A tyrosine on a β-strand, with leucines and a glutamate nearby, marks the site considered here on a DUF4371 domain-containing protein from Pancrustacea. The binder is a 115-residue nanobody (VHH). All structures and outcomes are computed, and none comes from a laboratory measurement.

Target sequence: MSSDIESFLCNYLQTTHFSIQLDESTLPDNAALLLAYVRFVMNQEIYEELLFARTLITDTKGESIFHVLKDYFIEKAIPLSNIISVATDGAPAMVGRYRGFISYLKQNVSGVLAIHCVIHRQHLVAKNLSSV

Starting nanobody: QVQLVESGGGLVQAGGSLRLSCAASGFIFSVAIWAWYRQAPGKEREWVAAIITGNDETKYADSVKGRFTISRDNAKNTVYLQMNSLKPEDTAVYYCYVLRTGKYWGQGTQVTVSA

Modelled complex:
């Protein structure tokens, strides 16, 4: 069994609150890819890491995206309730009133703040755990 | 600053094998998408293979499937491209690409396959 930065990060996220950002991307073989980034505070500093990247096998609807997130959190034993805010693009799959990802997330996380991301993730003030 | 360094390129006869390496500095063991691309003279850069290091899912372009294998060494922060049954049309500069919190390219390593 190997330890890595993902394991350390997931263990830390089990015990703290954090923000997530979801992006969709397309792999060169046209597979849809869900990217989940987390921002959190550790030792009074703000960090950002790519938490997971998962292919979207069935479809790219908001429910499917939510289930990919939920399944990852269950697998890593991270409470969904530790999420304090989520940033997504404004696509209907993310922000749709009844079938959007944010709608599903809000049903499962009380008080989560949803933000439509208009700024790219290239913020230089956050540190990365994987940087040495 | 993240840096990617490719190595293992060279001259090889058709039917031969090479193993390319891509070593990353500036980060250690994180979830990322690693890929190999290649560019032959006068052609557009084309995708070859990818690995997602979170779940080790791999993907290959049709032109290399069955001949090339992408893998990683957890201990060395390195991704490999094992290239078997090489053909002259595999001749190209091979580039390492990483997507994580940013997008990073290596400088490339030349692979030349002689008939």
């Amino acid at each position: 069994m190997s330890s890595d930065i993902e394991s350390f990060l997931c263990n830390y996220l089990q015990t703290t609150h954090f923000s997530i950002q979801l992006d969709e991307s397309t792999l060169p073989d046209n597979a849809a890819l869900l990217l989940a980034y987390v921002r959190f505070v550790m030792n009074q500093e703000i960090y950002e890491e790519l938490l997971f990247a998962r292919t979207l096998i069935t479809d790219t609807k908001g429910e499917s995206i939510f289930h990919v997130l939920k399944d990852y959190f269950i697998e890593k034993a991270i409470p969904l309730s530790n999420i304090i805010s989520v940033a997504t693009d404004g696509a209907p799959a993310m922000v749709g009133r009844y079938r959007g990802f944010i709608s599903y997330l809000k049903q499962n996380v009380s008080g989560v703040l949803a933000i439509h991301c208009v700024i790219h993730r290239q913020h230089l003030v956050a540190k990365n755990l994987s940087s040495v | 600053q993240v840096q990617l360094v490719e190595s293992g390129g060279g001259l090889v006869q058709a039917g031969g094998s090479l193993r390319l390496s891509c070593a990353a500095s500036g980060f250690i063991f994180s979830v990322a998408i690693w890929a190999w691309y290649r560019q032959a003279p006068g052609k557009e850069r084309e995708w070859v293979a990818a690995i997602i290091t979170g779940n080790d899912e791999t993907k290959y372009a049709d032109s290399v499937k069955g001949r090339f294998t992408i893998s990683r060494d957890n201990a060395k922060n390195t991704v490999y491209l094992q290239m078997n049954s090489l053909k002259p049309e595999d001749t190209a500069v091979y580039y390492c690409y990483v997507l994580r919190t940013g997008k990073y390219w290596g400088q490339g390593t030349q692979v030349t396959v002689s008939a």

Numbering is sequential along each chain, without an antibody scheme. Each round mutates the parent, the best nanobody so far, and is compared with it. At the start, CDR1 reaches the target's N-terminal helix, strands and C-terminal tail, CDR2 lies along target Ala53 and Thr55 and extends to Asp29, and CDR3 meets target Tyr37 and Glu49.

In round 1, I28L/G54F/K59S is predicted to bind the target far more loosely, and no reliable pose emerges. In the parent, Ile28 of CDR1 hydrogen-bonds backbone to backbone with target Ser130, while Lys59 of CDR2 forms a salt bridge with target Asp29. Serine cannot supply that charge, and phenylalanine adds bulk where Gly54 grazes target Glu6. Either could be costly.

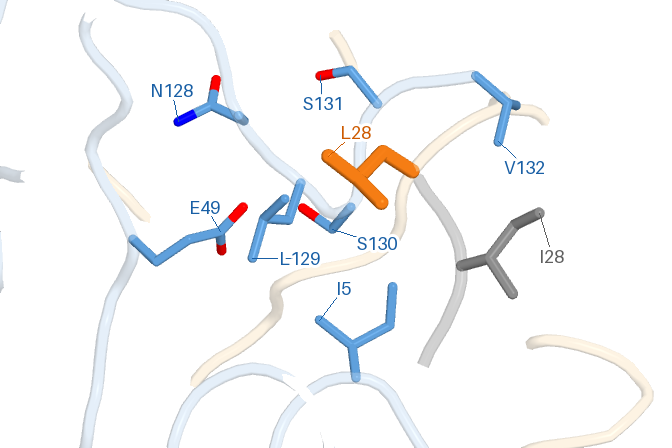
I28L laid onto the parent's pose near target Ile5, Ser130 and Val132, with the old side chain gray, the new one orange and target residues blue. Dashes in these pictures mark polar contacts in a single prediction; the text goes by what most predictions agree on, which may be fewer bonds.

Under F29G/I52T/R100S, in round 2, predicted affinity falls sharply and the complex is left undefined. The parent's CDR3 Arg100 pairs with target Glu49 and hydrogen-bonds to target Ser130 and Tyr37, the last through backbone. Serine lacks its reach and charge. The variant also gives up Phe29, which skims target Ile5, and makes position 52 more polar against target Ala53.

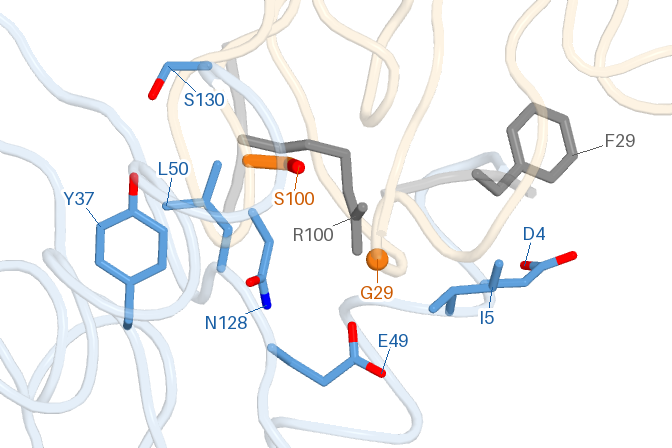
R100S and F29G with target Ile5, Tyr37, Glu49 and Ser130.

Round 3, I28D/L99V, yields a binder expected to grip much less firmly, with no dependable placement. Aspartate puts a charge where Ile28 rests on hydrophobic target Val132, a plausible penalty. Valine shortens CDR3 Leu99, which already only brushes target Leu35 and Leu50.

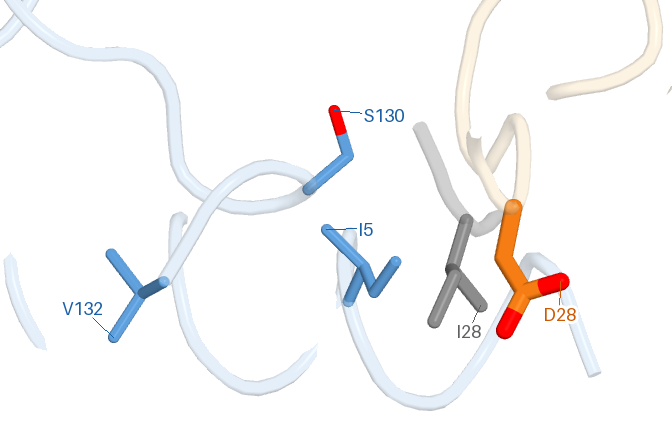
I28D with target Ile5, Ser130 and Val132.

Modelled binding with S30R/E57H worsens greatly in round 4, and the pose is uncertain. Arginine may crowd the spot where the small CDR1 Ser30 grazes target Ile5, Glu49 and Ser130. Histidine may fail to reproduce the hydrogen bond from CDR2 Glu57 to target Thr55.

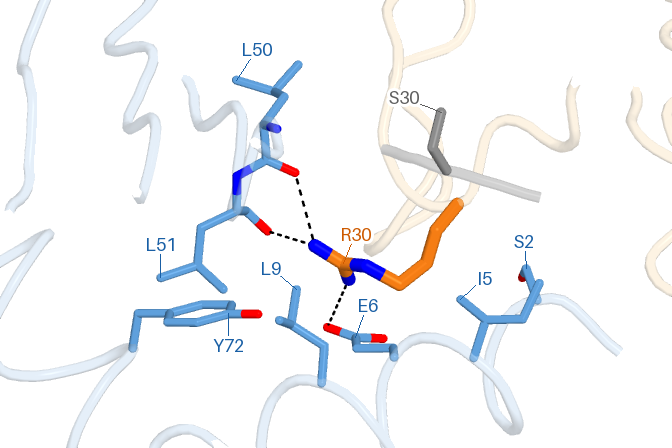
S30R with target Ile5, Glu6, Leu9 and Leu51.

In round 5, E57S/R100N/T101K is predicted to bind far more weakly, without a credible pose. Shorter side chains replace both Glu57, the partner of target Thr55, and Arg100, the partner of target Glu49. Lysine adds a positive charge where Thr101 lies against target Tyr37, Glu48 and Glu49, but apparently does not compensate.

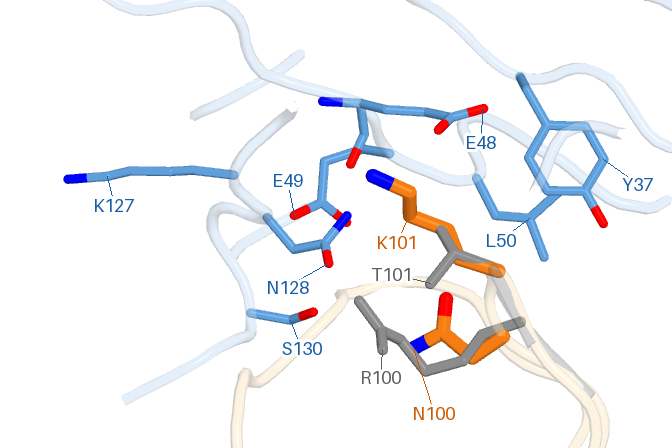
T101K and R100N laid onto the parent's pose near target Tyr37, Glu48 and Glu49.

Under V31W/R100H, in round 6, computed affinity drops steeply and no arrangement is trustworthy. CDR1 Val31 fits against target Glu6, Leu50 and Phe52, where an indole may be too large. Histidine, short and mostly neutral, is an unlikely substitute in the Arg100 salt bridge.

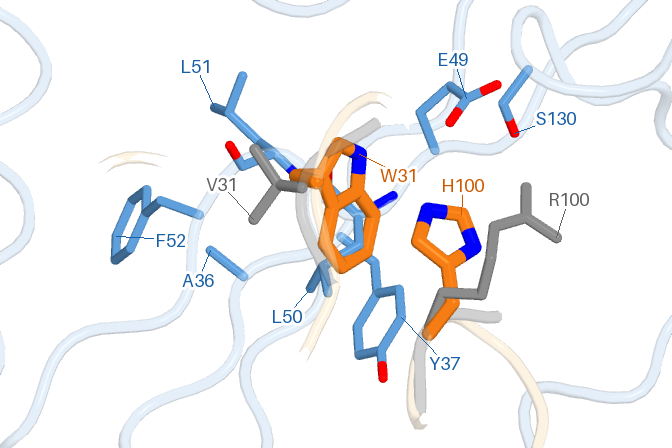
V31W and R100H laid onto the parent's pose near target Glu49, Leu50 and Phe52.

Round 7, I28V/F29G/T101D, gives a much weaker predicted grip and an unresolved complex. Replacing Thr101 with aspartate brings a negative charge toward target Glu48 and Glu49, which should repel it. Trimming Ile28 and removing the Phe29 ring may also loosen CDR1.

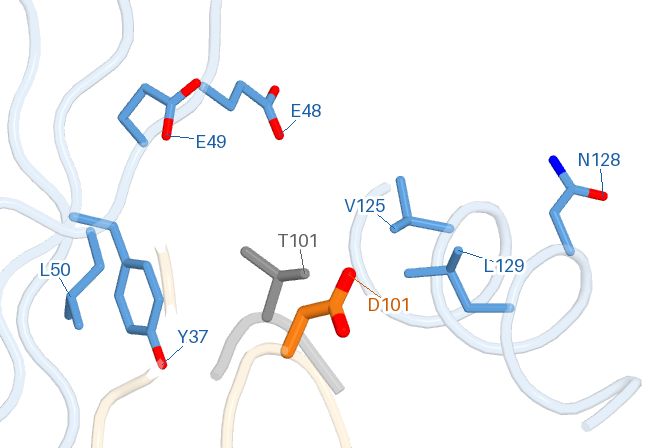
T101D with target Tyr37, Glu48 and Glu49.

Predicted binding with F29V/V31L/I33L deteriorates severely in round 8, leaving no convincing pose. All three CDR1 positions stay hydrophobic, so shape may be the issue. Leucine branches differently from Val31, which contacts target Leu50 and Phe52, and from Ile33, which contacts target Leu33 and Ala53. Valine is also much smaller than Phe29.

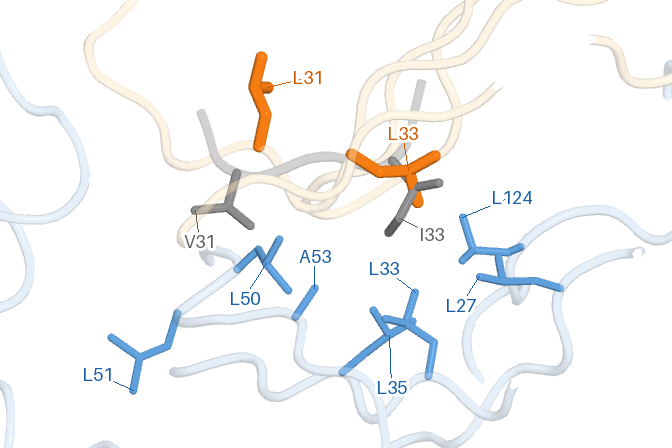
V31L and I33L with target Leu33, Leu35, Leu50 and Ala53.

In round 9, G26N/I33V is predicted to bind about as well as the parent, which is retained. CDR1 Asn26 skims the target's tail at Ser131 and Val132, much as glycine does. Val33 keeps the branching of isoleucine but only grazes target Leu33 and Ala53, while Phe29 gains contact with target Ser2. These small changes may offset each other.

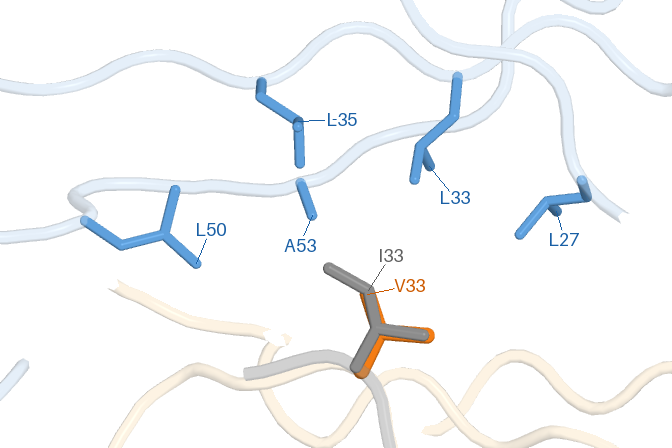
I33V with target Leu33, Leu35 and Ala53.

Under G26E/F27W/I33T, in round 10, expected affinity goes far down and the placement is unreliable. Threonine resembles valine in shape but brings a hydroxyl toward nonpolar target Leu33 and Ala53. Glu26 adds charge near the target's tail, and tryptophan enlarges Phe27 where it rests on target Ser130. Any of these could contribute.

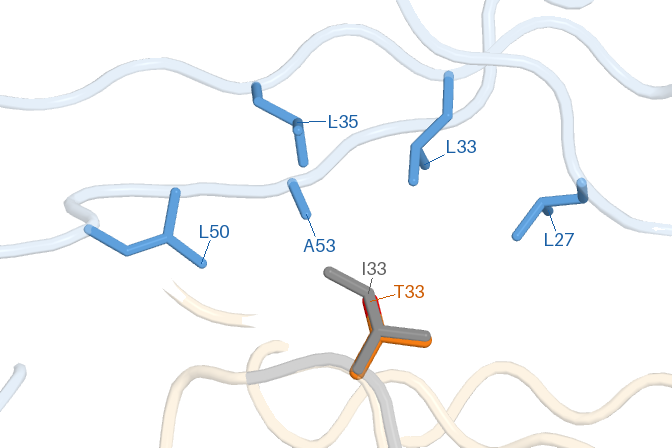
I33T laid onto the parent's pose near target Leu33, Leu35 and Ala53.

Round 11, V31G/I33M/G54R, yields a binder modelled to hold far less firmly, with no settled pose. Glycine removes the side chain that meets target Leu50 and Phe52, and flexible methionine replaces the compact Ile33. Arg54 in CDR2 could pair with target Glu6, but might equally be repelled by the target's own Arg54.

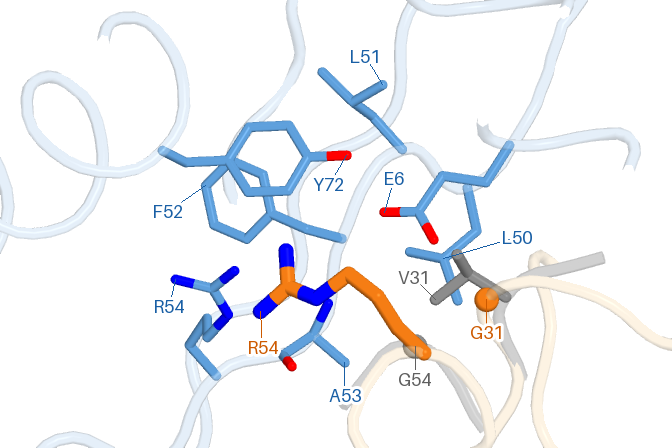
V31G and G54R laid onto the parent's pose near target Glu6, Phe52 and Arg54.

Computed binding with N55Y/K59N/R100Y worsens greatly in round 12, and the complex is again undefined. Lys59 and Arg100 both lose the charges that pair with target Asp29 and Glu49, a likely explanation. CDR2 Asn55 only brushes target Arg54, so the effect of tyrosine there is unclear.

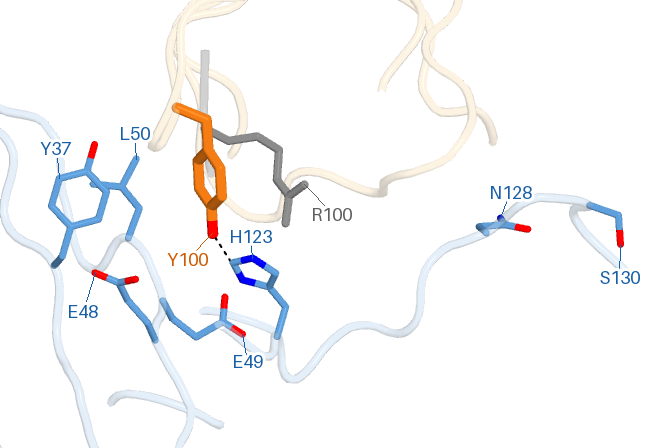
R100Y with target Tyr37, Glu49 and Ser130.

In round 13, V31I/T101S is predicted to bind much more loosely, with no reliable pose. Position 31 gains one carbon against target Leu50 and Phe52, and position 101 loses a methyl group beside target Tyr37. Both fits may be exacting, but the parent's contacts do not explain so large an effect.

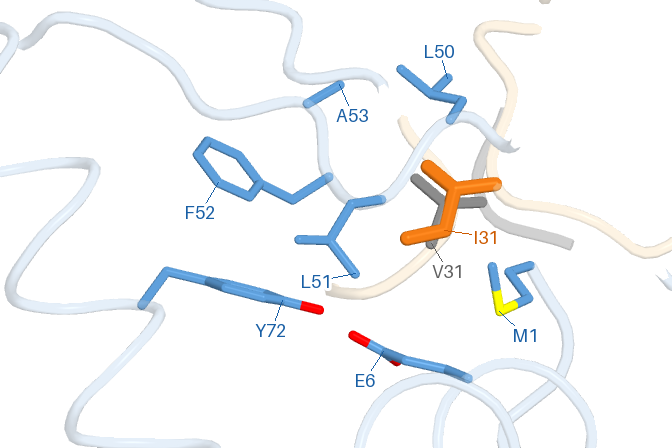
V31I with target Glu6, Leu50 and Phe52.

Under G54D/L99Y, in round 14, predicted affinity goes up, and this variant becomes the parent. Where glycine makes little contact, Asp54 forms a salt bridge with target Arg54, hydrogen-bonds to the backbone of target Ala53 and lies against target Phe52, despite the like charge of target Glu6 nearby. Tyr99 replaces the glancing contacts of leucine with packing on target Tyr37 and Leu124 and a hydrogen bond to the former.

The pose shifts. The nanobody's own Tyr37 reaches target Val125 and Ala126, and Phe29 meets target Glu49. Phe27 and Ile28 lose their hold on target Ser130, and Ile33 its packing on target Ala53. Both mutations add plausible interactions, so neither can take sole credit.

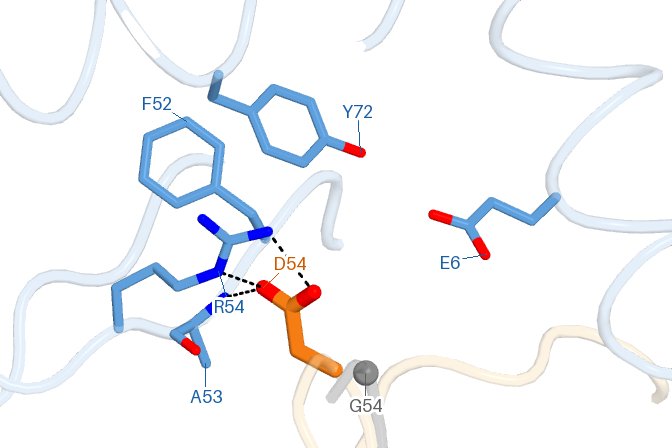
G54D with target Glu6, Phe52, Ala53 and Arg54.

Round 15, F29Y/Y97R, gives a weaker predicted grip and is not carried forward. Tyr29 keeps the contact with target Ile5, trades target Glu49 for Glu6 and Leu9, and hydrogen-bonds to the backbone of target Leu51. In CDR3, however, Arg97 finds no stable partner, whereas Tyr97 bonds to the backbone of target Leu124. The pose moves, and nanobody Tyr37 loses target Val125, Ala126 and Leu129. These losses seem to outweigh the gains, which include contacts by Trp47, Lys59 and Arg100.

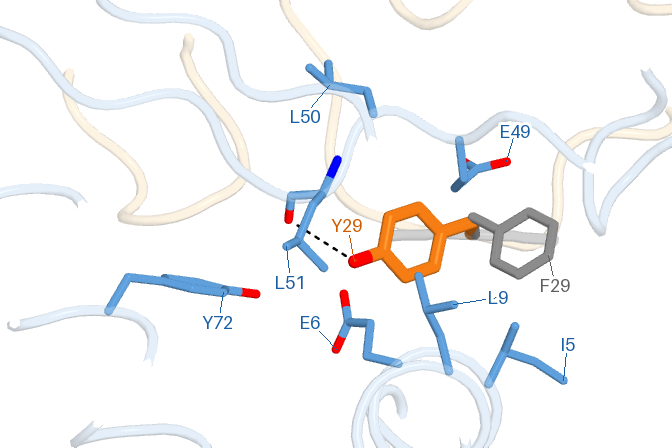
F29Y with target Ile5, Glu6, Leu9 and Leu51.

Modelled binding with D54G/R100G worsens drastically in round 16, with no credible pose. The salt bridges to target Arg54 and Glu49 are both removed, along with the packing of Arg100 on target Leu50. Because the starting design docks with Gly54, the loss of Arg100 is the stronger suspect, though it is not tested alone.

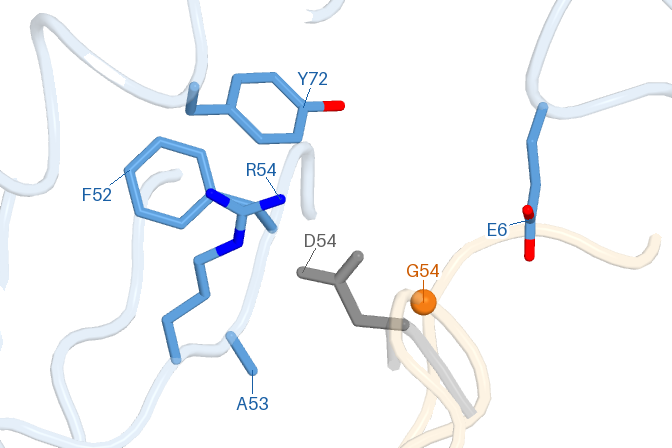
D54G with target Glu6, Phe52, Ala53 and Arg54.

In round 17, I28T/D54S/Y99L is predicted to bind more loosely, and the parent stays. Ser54 preserves the hydrogen bond to target Ala53 but loses the salt bridge and packing of aspartate. Leu99 merely skims target Leu35 and Leu50, and Thr28 remains peripheral. A shift in pose restores contacts for Phe27, Ile33 and Trp47 at the expense of Phe29 and nanobody Tyr37. The decline is consistent with a role for the charge at 54, the ring at 99, or both.

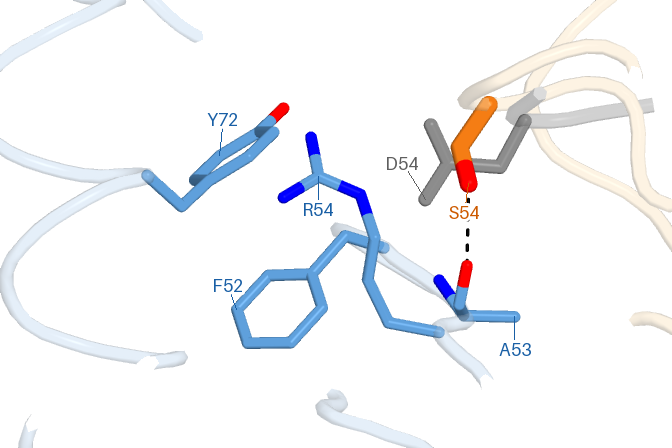
D54S with target Phe52, Ala53 and Arg54.

Under I28L/A35I/Y99F, in round 18, predicted affinity rises, and the mutations are kept. Leu28 packs against target Ile5, which isoleucine only grazes, and restores the backbone hydrogen bond with target Ser130. Its presence here suggests that the other mutations caused the loss in round 1, although the background differs. In CDR1, Ile35 reaches target Pro28, whereas alanine only brushes target Val125. Phe99 gives up the contacts of tyrosine with target Tyr37 and Leu124 and settles on target Leu35, a suitable partner for a nonpolar ring.

As the pose shifts, Arg100 regains its hydrogen bonds to target Tyr37 and Ser130, and framework Trp47 meets target Asp29. Phe29 loses its packing on target Ile5 and Glu49, and nanobody Tyr37 leaves target Val125. The gain cannot be assigned to one mutation.

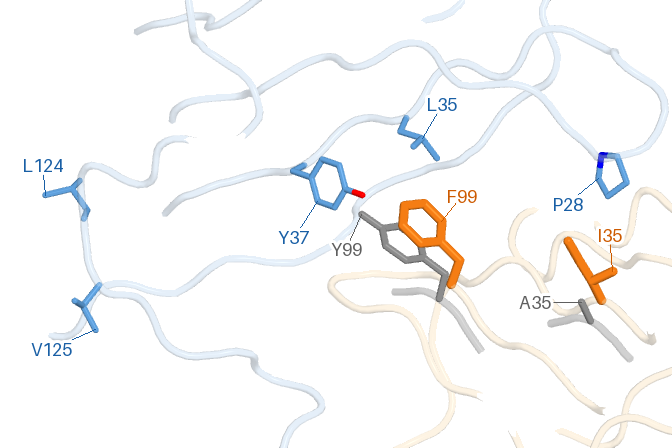
Y99F and A35I with target Pro28, Leu35 and Tyr37.

The best design overall is this round 18 variant, which carries I28L/A35I/G54D/L99F relative to the start. Its predicted binding is far better than that of the starting nanobody, although confidence in the modelled interface is only moderate.

Final nanobody: QVQLVESGGGLVQAGGSLRLSCAASGFLFSVAIWIWYRQAPGKEREWVAAIITDNDETKYADSVKGRFTISRDNAKNTVYLQMNSLKPEDTAVYYCYVFRTGKYWGQGTQVTVSA

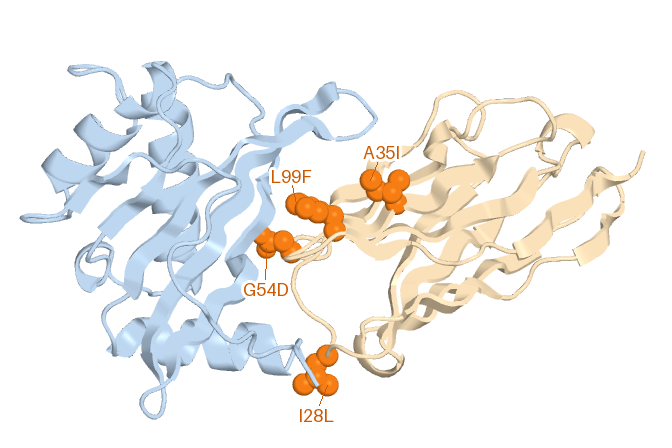
The whole final complex, with the target pale blue, the nanobody pale orange and side chains that differ from the start as orange spheres.

The predictions favor a binder that combines matched charges with closely fitted hydrophobic side chains. Arg100 faces target Glu49, Lys59 faces target Asp29, and Asp54 faces target Arg54, while Glu57 hydrogen-bonds to target Thr55. The nonpolar surface suits Leu28 on target Ile5, Val31 on target Leu50 and Phe52, isoleucine or perhaps valine at 33 near target Leu33, and Ile35 with Trp47 on target Pro28. An aromatic ring at 99 features in both improvements, and Thr101 rests on target Tyr37.

The predictions argue against replacing Arg100, Val31 or Thr101, neutralizing Lys59, or placing bulky side chains at 54, since every variant that does so loses its pose. Each of those variants carries several mutations, so these cautions are inferences about individual positions.